# Nanobody design against a putative Bacteriovorax lipoprotein

The target is a putative lipoprotein from an unclassified Bacteriovorax, possibly a single domain of it.

Target sequence: MKRILKTALLALLFTQTQAATMIVTGACSKKPLFKQSVKIAAMSAGDFSVKVFDQYKIPYDGSTNHMSSIFNSATGLDAMEVLSDTEMRSHGWCFSINGVLADVYPHEVQIKDSDVVHWFYGYAYYNAGEWTGMCAPTFEIAPDQFCE

Starting nanobody, numbered sequentially along the chain: EVQLVESGGGLVQPGGSLRLSCAASGFPVQFYIMAWFRQAPGKEREGVSGIRLADGKTYYADSVKGRFTISSDNAKNTVYLQMNSLRPEDTAVYYCARNADPFYPIDDESGYDYWGKGTLVTVSS

Predicted starting complex, target first:
């Protein structure tokens, strides 16, 4: 009886850790808009993202190559935040895998169960001829343009 | 209003060089991805080179790496394509294009929302 109980506990722990996790963080809060775990075969992060967004009916505009909009986020010119004559932020979706910012496109990286794919709205900052950052989290500033 | 005007095309012998210019108006290039595409007769349009001006990241098609260089002069609102060691297979109409999402893949044509009318490059002996 005691050995059966230990085996069942271990099986529950392994089951909980053998799913890939999708996290989506928007412009306005560090609290995720979406977090779900899905058991998968090995696939690209792009395939995983499309699979999860379709399965959970998440509104998005994108492909396995890029997400332009998730949860009806602003895109293109509407994602440009003009601060002054010399200052602006360009916002768009970035992703990380297991807390590490990706430097490749989503279809170019493979993931498996236990991996965490995190899409977050991020920005590049321009001031007086200089750009800084490319995927700074937008929620850290929560700009009025997106977050009234 | 937005305009992209390509120039610098022409007839050149194999091994020669040309410099293409894309003069932009109605928007500041430094906030965008700017790219060159080309279309040869009877072929699909293909990406040649691009630059994400937010961090200076560049893309080159394998067929042009080491021969072509993309650059910008933000003060002139102009993007350039320096083309060296030209080959007959580089013969095409070259188009300048703009993408307003700097997080978009530079080589993905579907991200580009404005296109110039093109400039013809002919490489022939």
């Amino acid at each position: 009886m005691k050995r059966i109980l230990k085996t069942a506990l271990l099986a529950l722990l392994f089951t909980q850790t053998q799913a890939a996790t999708m996290i989506v963080t928007g412009a306005c809060s560090k609290k995720p808009l979406f977090k779900q775990s899905v058991k998968i075969a090995a696939m690209s992060a792009g395939d995983f993202s499309v699979k999860v967004f379709d399965q959970y009916k998440i509104p998005y505009d994108g492909s396995t190559n890029h997400m332009s909009s998730i949860f009806n986020s602003a895109t293109g010119l509407d994602a440009m935040e003009v601060l002054s004559d010399t200052e602006m932020r360009s916002h768009g979706w970035c992703f990380s895998i297991n807390g590490v910012l990706a430097d490749v496109y989503p279809h170019e990286v493979q993931i498996k169960d236990s991996d965490v794919v995190h899409w977050f709205y991020g920005y590049a900052y321009y001031n007086a001829g200089e750009w800084t950052g490319m995927c700074a989290p937008t929620f850290e500033i929560a700009p009025d343009q997106f977050c009234e | 209003e937005v305009q992209l005007v390509e120039s610098g095309g022409g007839l050149v012998q194999p091994g020669g060089s040309l410099r293409l210019s894309c003069a932009a108006s109605g928007f500041p290039v430094q906030f965008y991805i700017m790219a060159w595409f080309r279309q040869a007769p009877g072929k699909e349009r293909e990406g040649v080179s691009g630059i994400r001006l937010a961090d200076g990241k560049t893309y080159y098609a394998d067929s042009v790496k080491g021969r072509f260089t993309i650059s910008s002069d933000n003060a002139k609102n102009t993007v350039y394509l320096q083309m060296n060691s030209l080959r007959p297979e580089d013969t095409a109409v070259y188009y300048c294009a703009r993408n307003a999402d700097p997080f978009y893949p530079i080589d993905d044509e579907s991200g580009y929302d404005y296109w110039g009318k093109g400039t013809l490059v002919t490489v022939s002996s």

The structures and binding outcomes described here are all predictions, with no laboratory measurements behind them.

## 1. F31L

F31L, in CDR1, was predicted to be tolerated. The binder's phenylalanine had rested against target M88, Y126 and W131, and leucine reached the same residues. This greasy patch apparently did not require an aromatic partner. The starting sequence remained the working design.

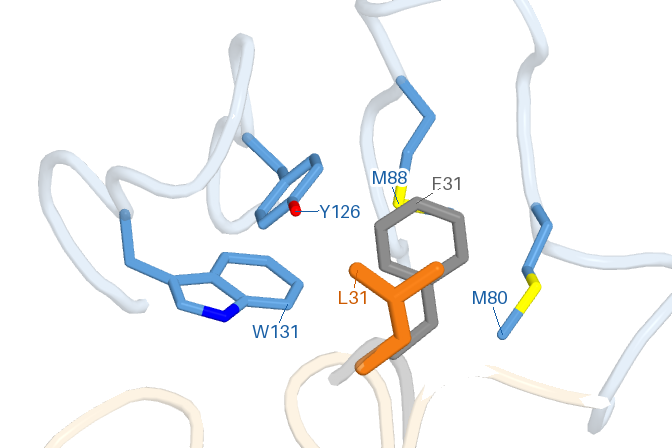
F31L beside target M88, Y126 and W131, with the old side chain in gray, the new one in orange and target residues in blue. These views use one predicted model apiece and draw its polar contacts as dashes; only those that persist from model to model count as bonds in the text.

## 2. N99T

N99T, in CDR3, left predicted binding essentially unchanged. Neither side chain engaged the target consistently. Further along the loop, binder F103 lost its backbone hydrogen bond to target H66 and traded contact with H91 for G122, while binder P102 picked up H91. The rearrangement brought no net benefit, and N99 stayed.

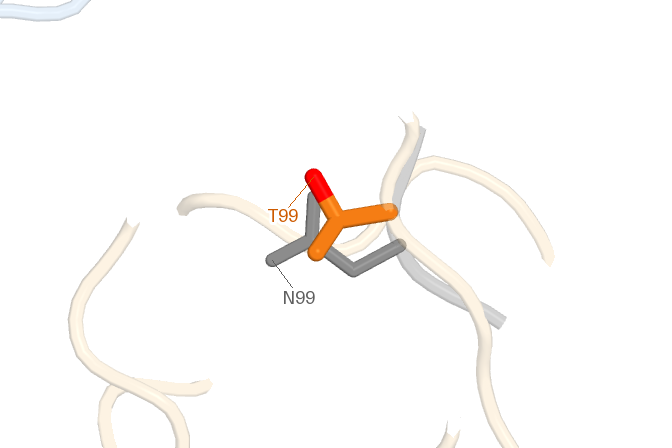
N99T, with no target residue near enough to be drawn.

## 3. A54M

The CDR2 mutation A54M was predicted to be neutral. Alanine had touched target W131, and the longer methionine also reached A124 and M134. However, binder P102 lost contact with target S90, and binder I106 lost its backbone hydrogen bond to target Y105. The gains and losses may have cancelled, and alanine was retained.

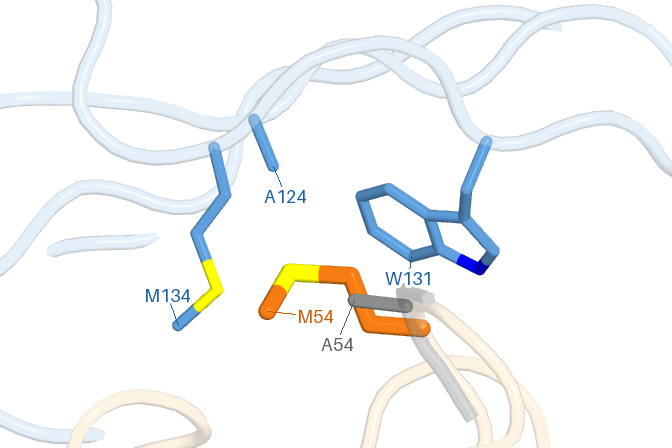
A54M next to target A124, W131 and M134.

## 4. A100P

A100P, in CDR3, was predicted to improve binding. Proline sat where alanine had, against target G76 and the helical residue L77, so new partners did not explain the gain. Its ring restricts the backbone and may have held the loop in a suitable shape while offering L77 a compact nonpolar surface. This variant became the working design.

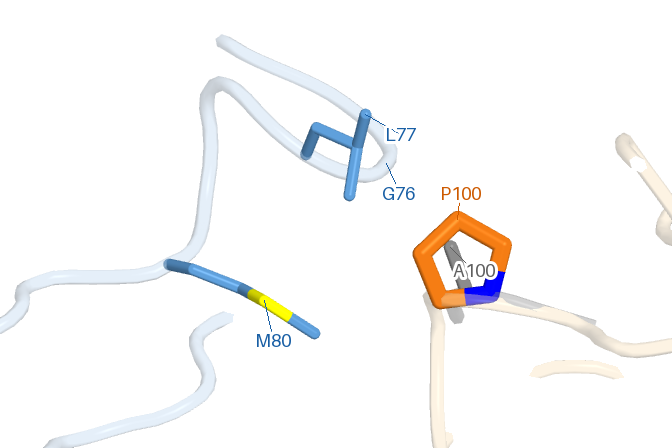
A100P with target G76, L77 and M80.

## 5. P105L

P105L, also in CDR3, was predicted to impair binding severely. The binder's proline had nestled against target N65, H66 and Y105, but with leucine the nanobody could not be placed reliably on the target. Since both residues are nonpolar, proline's shape or backbone constraint was probably what mattered. The mutation was dropped.

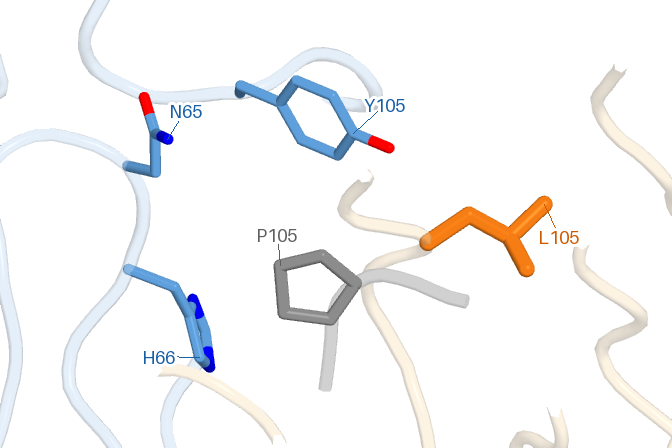
P105L near target N65, H66 and Y105.

## 6. F31A+R52K+A54T+F103M

F31A+R52K+A54T+F103M, spanning all three CDRs, was predicted to be highly damaging. No dependable model of the complex emerged, so only the original contacts could be examined. Binder F31 had covered target M88, Y126 and W131, R52 had leaned on M134, and A54 on W131. Binder F103 had occupied a site that included target G92, C94, Y123, M134 and C135, with its backbone hydrogen-bonded to H66.

Disturbing several nonpolar contacts together may have been too much, but no single mutation could be blamed. None was carried forward.

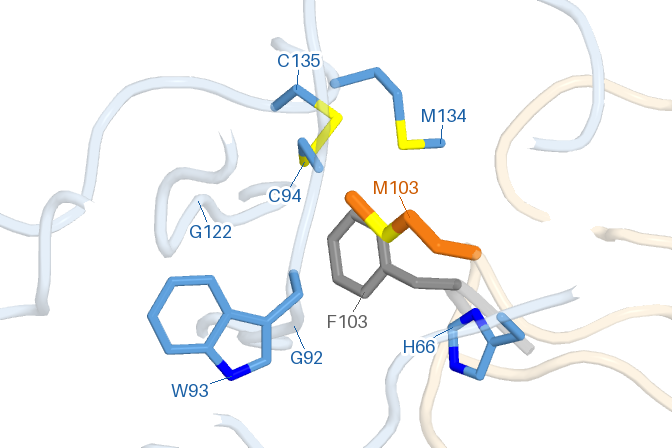
F103M among target H66, G92, W93, C94, M134 and C135.

## 7. L53V

With L53V in CDR2, the nanobody was predicted to bind worse. Leucine had only grazed target W131, and the shorter valine made no lasting contact. A hydrogen bond that binder Q30 made to target Y126 in the working design also disappeared. The effect may therefore have been indirect, with the β-branched valine altering how CDR2 supported CDR1. L53 was kept.

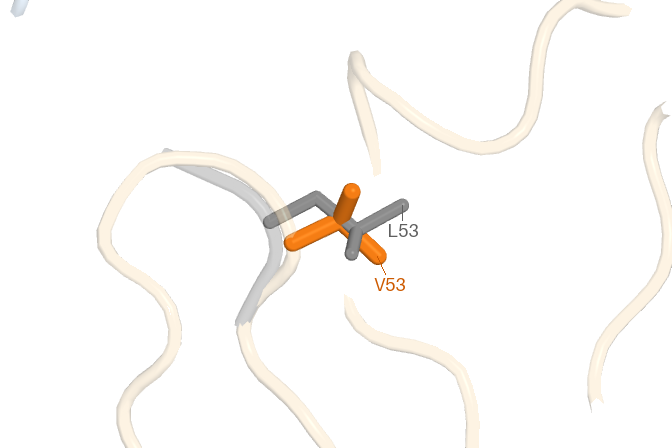
L53V, which has no target residue close enough to show.

## 8. P100Q

P100Q was predicted to make binding much worse. Proline had fitted against target G76 and L77, whereas the glutamine variant gave no trustworthy binding arrangement. Because alanine had also been accommodated here, loss of rigidity seemed an incomplete explanation. A long, polar side chain probably suited this small nonpolar spot poorly. Proline stayed.

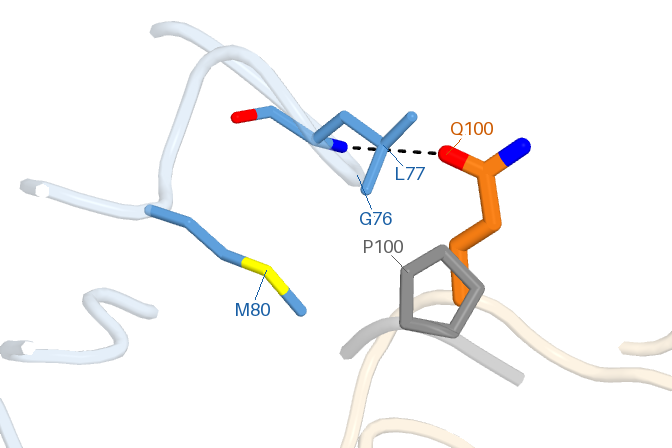
P100Q beside target G76, L77 and M80.

## 9. P102L

The modelled interface improved greatly with P102L in CDR3. Proline had contacted S90 on a target strand, and leucine kept that contact while extending to W131. Meanwhile, binder Q30 lost both its hydrogen bond and its packing with target Y126.

A branched nonpolar side chain may have suited this surface better, or removing proline may have let the loop settle more comfortably. The added W131 contact was not necessarily the cause. P102L joined A100P in the working design.

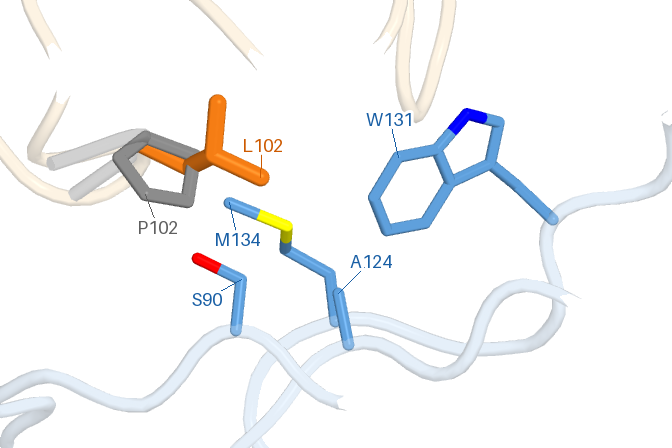
P102L with target S90, A124, W131 and M134.

## 10. F31L

F31L, now on the A100P+P102L background, was again predicted to be tolerated. Leucine held on to target Y126 and W131 but no longer reached M88, while neighbouring binder Q30 regained its packing against Y126. Contact with M88 thus looked dispensable. The working design was unchanged.

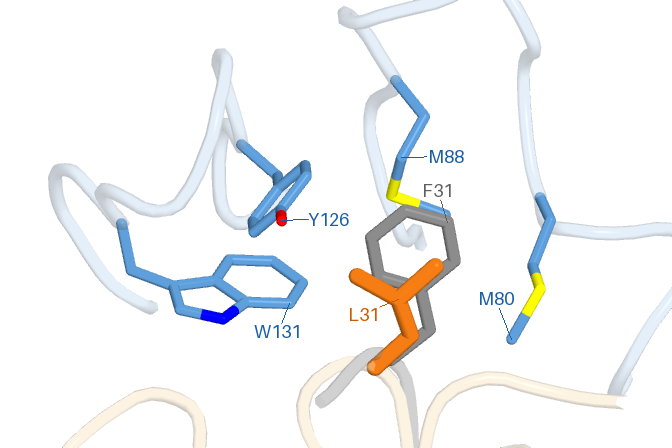
F31L near target M80, M88, Y126 and W131.

## 11. A54F

A54F was predicted to be strongly damaging. Where alanine had met only target W131, phenylalanine spread across A124, W131, G133 and M134. No contacts were lost elsewhere, so the contact pattern did not account for the penalty. A rigid ring may have crowded a space to which flexible methionine had been able to adapt. A54 was retained.

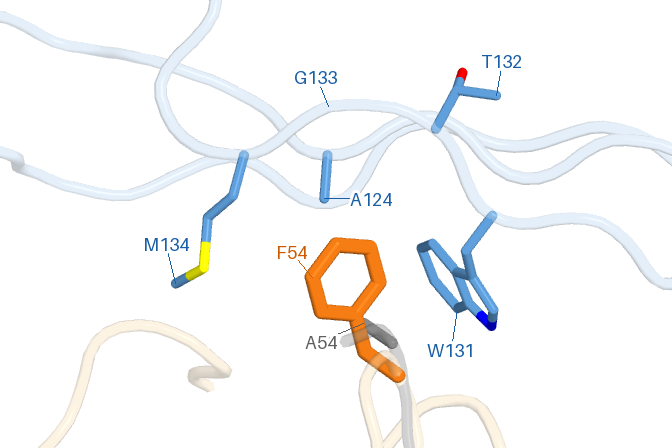
A54F against target A124, W131, G133 and M134.

## 12. F31M+D55P+D101S+D108A

The modelled interface deteriorated sharply with F31M+D55P+D101S+D108A. Methionine preserved the contacts of binder F31 with target M88, Y126 and W131, and proline at CDR2 position 55 sat more firmly against M134 than aspartate had. In CDR3, serine replaced the hydrogen bond from D101 to target H66 with one to the G76 backbone, and D108A removed a faint contact with N65. Binder Y104 gained contact with target S68, but binder I106 lost its backbone hydrogen bond to target Y105.

Weakened polar anchoring of CDR3 was a plausible cause, although the mutations were not tested separately. The variant was set aside.

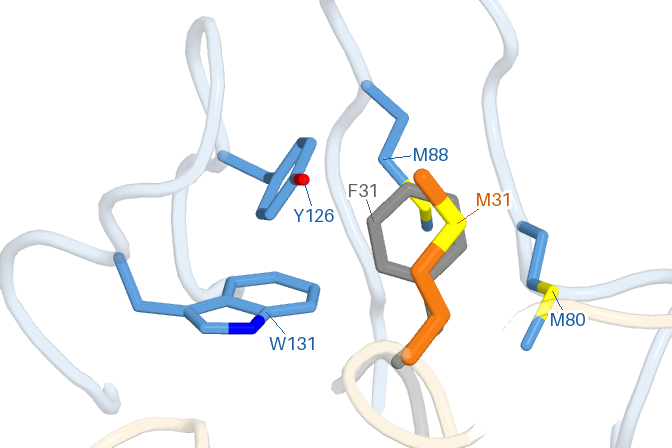
F31M alongside target M88, Y126 and W131.

## 13. Q30E+F31L+L53K+Y104H

Q30E+F31L+L53K+Y104H was predicted to be advantageous. Glutamate at CDR1 position 30 kept the backbone hydrogen bond to target W131 and restored both packing and a hydrogen bond with Y126. Binder L31 contacted Y126 and W131 but gave up M88. K53 only brushed W131, as leucine had, and H104 in CDR3 lay against target H66 as tyrosine had.

A carboxylate is a good acceptor for a tyrosine hydroxyl, which made E30 a plausible contributor, and F31L alone had been neutral. Even so, the gain could be assigned only to the combination. All four mutations entered the working design.

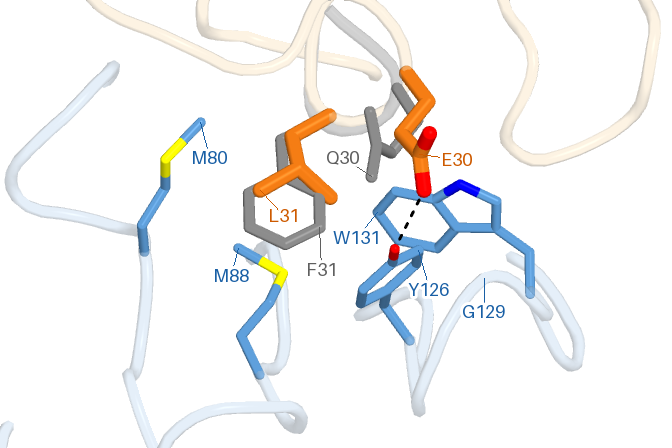
F31L and Q30E with target M88, Y126, G129 and W131.

## 14. A54W

A54W was predicted to impair binding. Tryptophan added target M134 to alanine's contact with W131, but binder D55 lost its own contact with M134. The hydrogen bond that binder D108 made to target N65 in the working design was also lost.

Together with A54F, this suggested that aromatic rings fit poorly here. The penalty was smaller than for phenylalanine, though on a different background, so it did not simply track size. Alanine stayed.

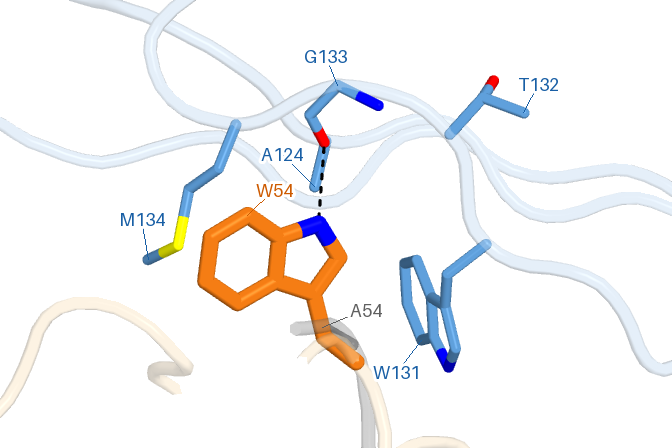
A54W beside target A124, W131, G133 and M134.

## 15. L102V

L102V made little difference to predicted binding. Leucine had pressed against target S90 and W131, while valine only skimmed S90 and M134, and binder D108 lost its hydrogen bond to target N65. Reaching W131 from position 102 was therefore apparently unnecessary, and the earlier gain may have owed more to replacing proline. The working design kept leucine.

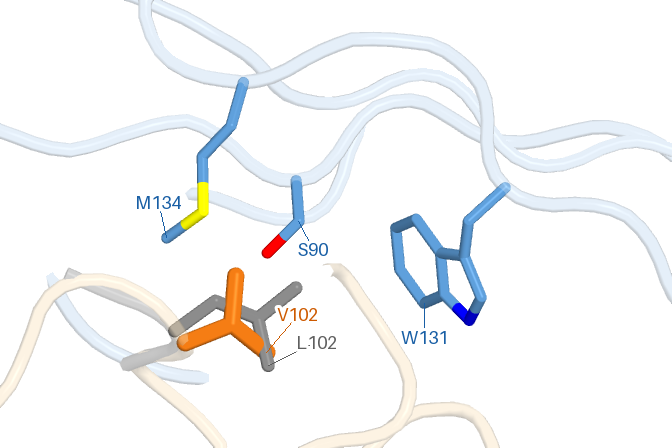
L102V near target S90, W131 and M134.

## 16. Y32G+A54P+L102N+H104Y

The Y32G+A54P+L102N+H104Y variant was predicted to bind worse. Glycine at CDR1 position 32 removed the tyrosine's contacts with target L77 and M80. Binder N102 hydrogen-bonded to target S90 in place of leucine's packing with S90 and W131. P54 touched A124 as well as W131, Y104 maintained the H66 contact, and binder K53 settled more closely against W131.

Uncovering the nonpolar L77 and M80 may have cost more than the new contacts returned, but the individual effects could not be separated. The variant was not adopted.

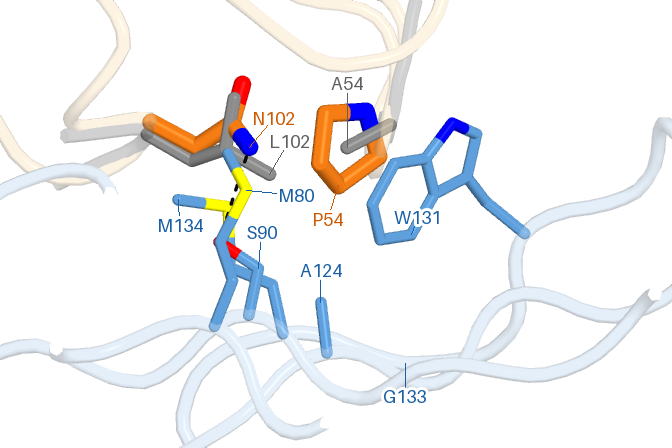
L102N and A54P among target S90, A124, W131 and M134.

## 17. F103L

F103L, in CDR3, was predicted to be tolerated. Phenylalanine had contacted target S90, H91, G92, C94, Y123, M134 and C135. Leucine kept G92, C94 and C135, added W93, and preserved the backbone hydrogen bond to H66. Elsewhere, the hydrogen bonds from binder I106 to target Y105 and from binder D108 to target N65 were lost.

A smaller hydrophobic side chain apparently filled the core of this site adequately, despite its narrower reach. With no predicted gain, F103 remained.

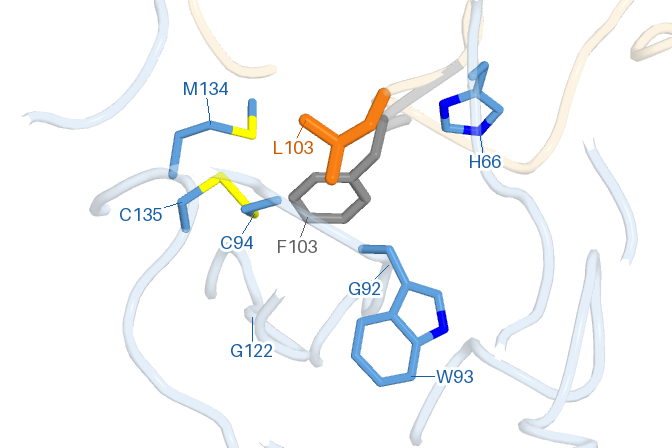
F103L with target H66, G92, W93, C94, M134 and C135.

## 18. L31V+Y32D+P105R+D108A

L31V+Y32D+P105R+D108A was predicted to impair binding heavily. Valine kept target Y126 and W131 and regained M88, and arginine contacted target N65, H66 and Y105 just as proline had. Aspartate at position 32, however, lost L77 and M80, and D108A removed the hydrogen bond to N65. Binder P100 also lost target G76, and binder D101 its hydrogen bond to H66.

A charged residue is a poor match for the L77 and M80 surface, and losing the binder's P105 may have distorted CDR3, consistent with P105L. Neither explanation was isolated, and the working design stood.

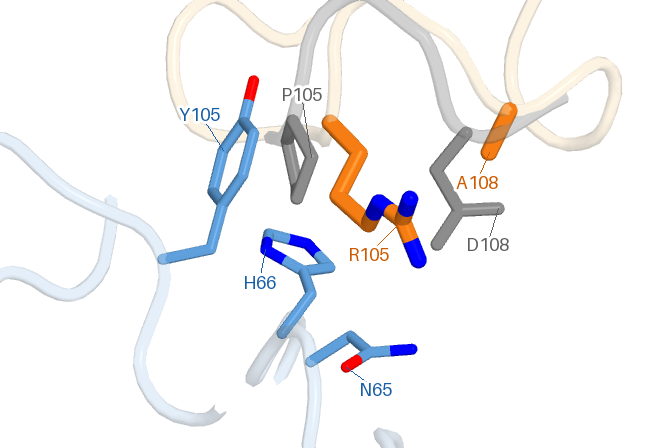
P105R and D108A near target N65, H66 and Y105.

## The final design and what the target favors

The best design overall was variant 13, carrying Q30E+F31L+L53K+A100P+P102L+Y104H. It was predicted to bind far better than the starting nanobody, and its interface was modelled with confidence.

Final sequence: EVQLVESGGGLVQPGGSLRLSCAASGFPVELYIMAWFRQAPGKEREGVSGIRKADGKTYYADSVKGRFTISSDNAKNTVYLQMNSLRPEDTAVYYCARNPDLFHPIDDESGYDYWGKGTLVTVSS

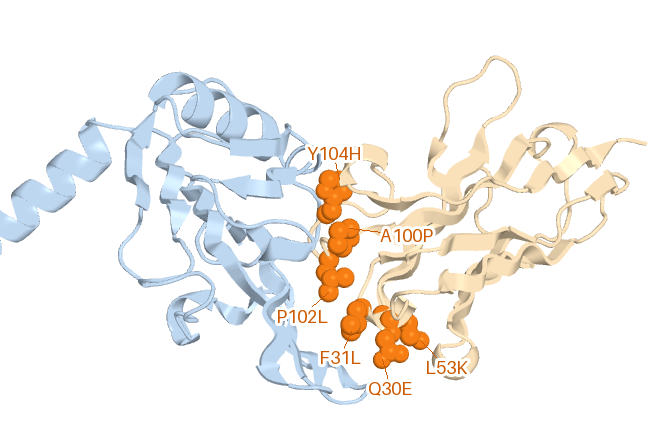
The whole final complex, with the target in pale blue, the binder in pale orange and side chains that differ from the start as orange spheres.

The predictions favored a well-shaped CDR3 as the centre of the interface. Proline was preferred at binder position 100, against target G76 and L77, and at 105, against target N65, H66 and Y105. Position 102 did better without proline, with leucine and valine performing similarly. Position 103 accepted phenylalanine or leucine in the site around target G92, C94 and C135, and 104 lay against H66 as either histidine or tyrosine. The hydrogen bond from binder D101 to target H66 looked worth preserving, although it was never tested alone. Those from binder I106 and D108 could be lost without a clear predicted cost.

In CDR1, the predictions favored a hydrophobic residue at 31 against target Y126 and W131, and were consistent with a hydrogen-bond acceptor at 30 for Y126. Tyrosine at 32 covered target L77 and M80, and both combinations that removed it fared worse. In CDR2, alanine at 54 was sufficient beside target W131, with R52 and D55 resting on M134.

The mutations to avoid, on these predictions, were aromatic rings at 54, valine at 53, glutamine at 100 and leucine at 105. Extra contacts alone did not reliably help, and the models appeared to reward a close fit and a suitable loop shape more than added bulk.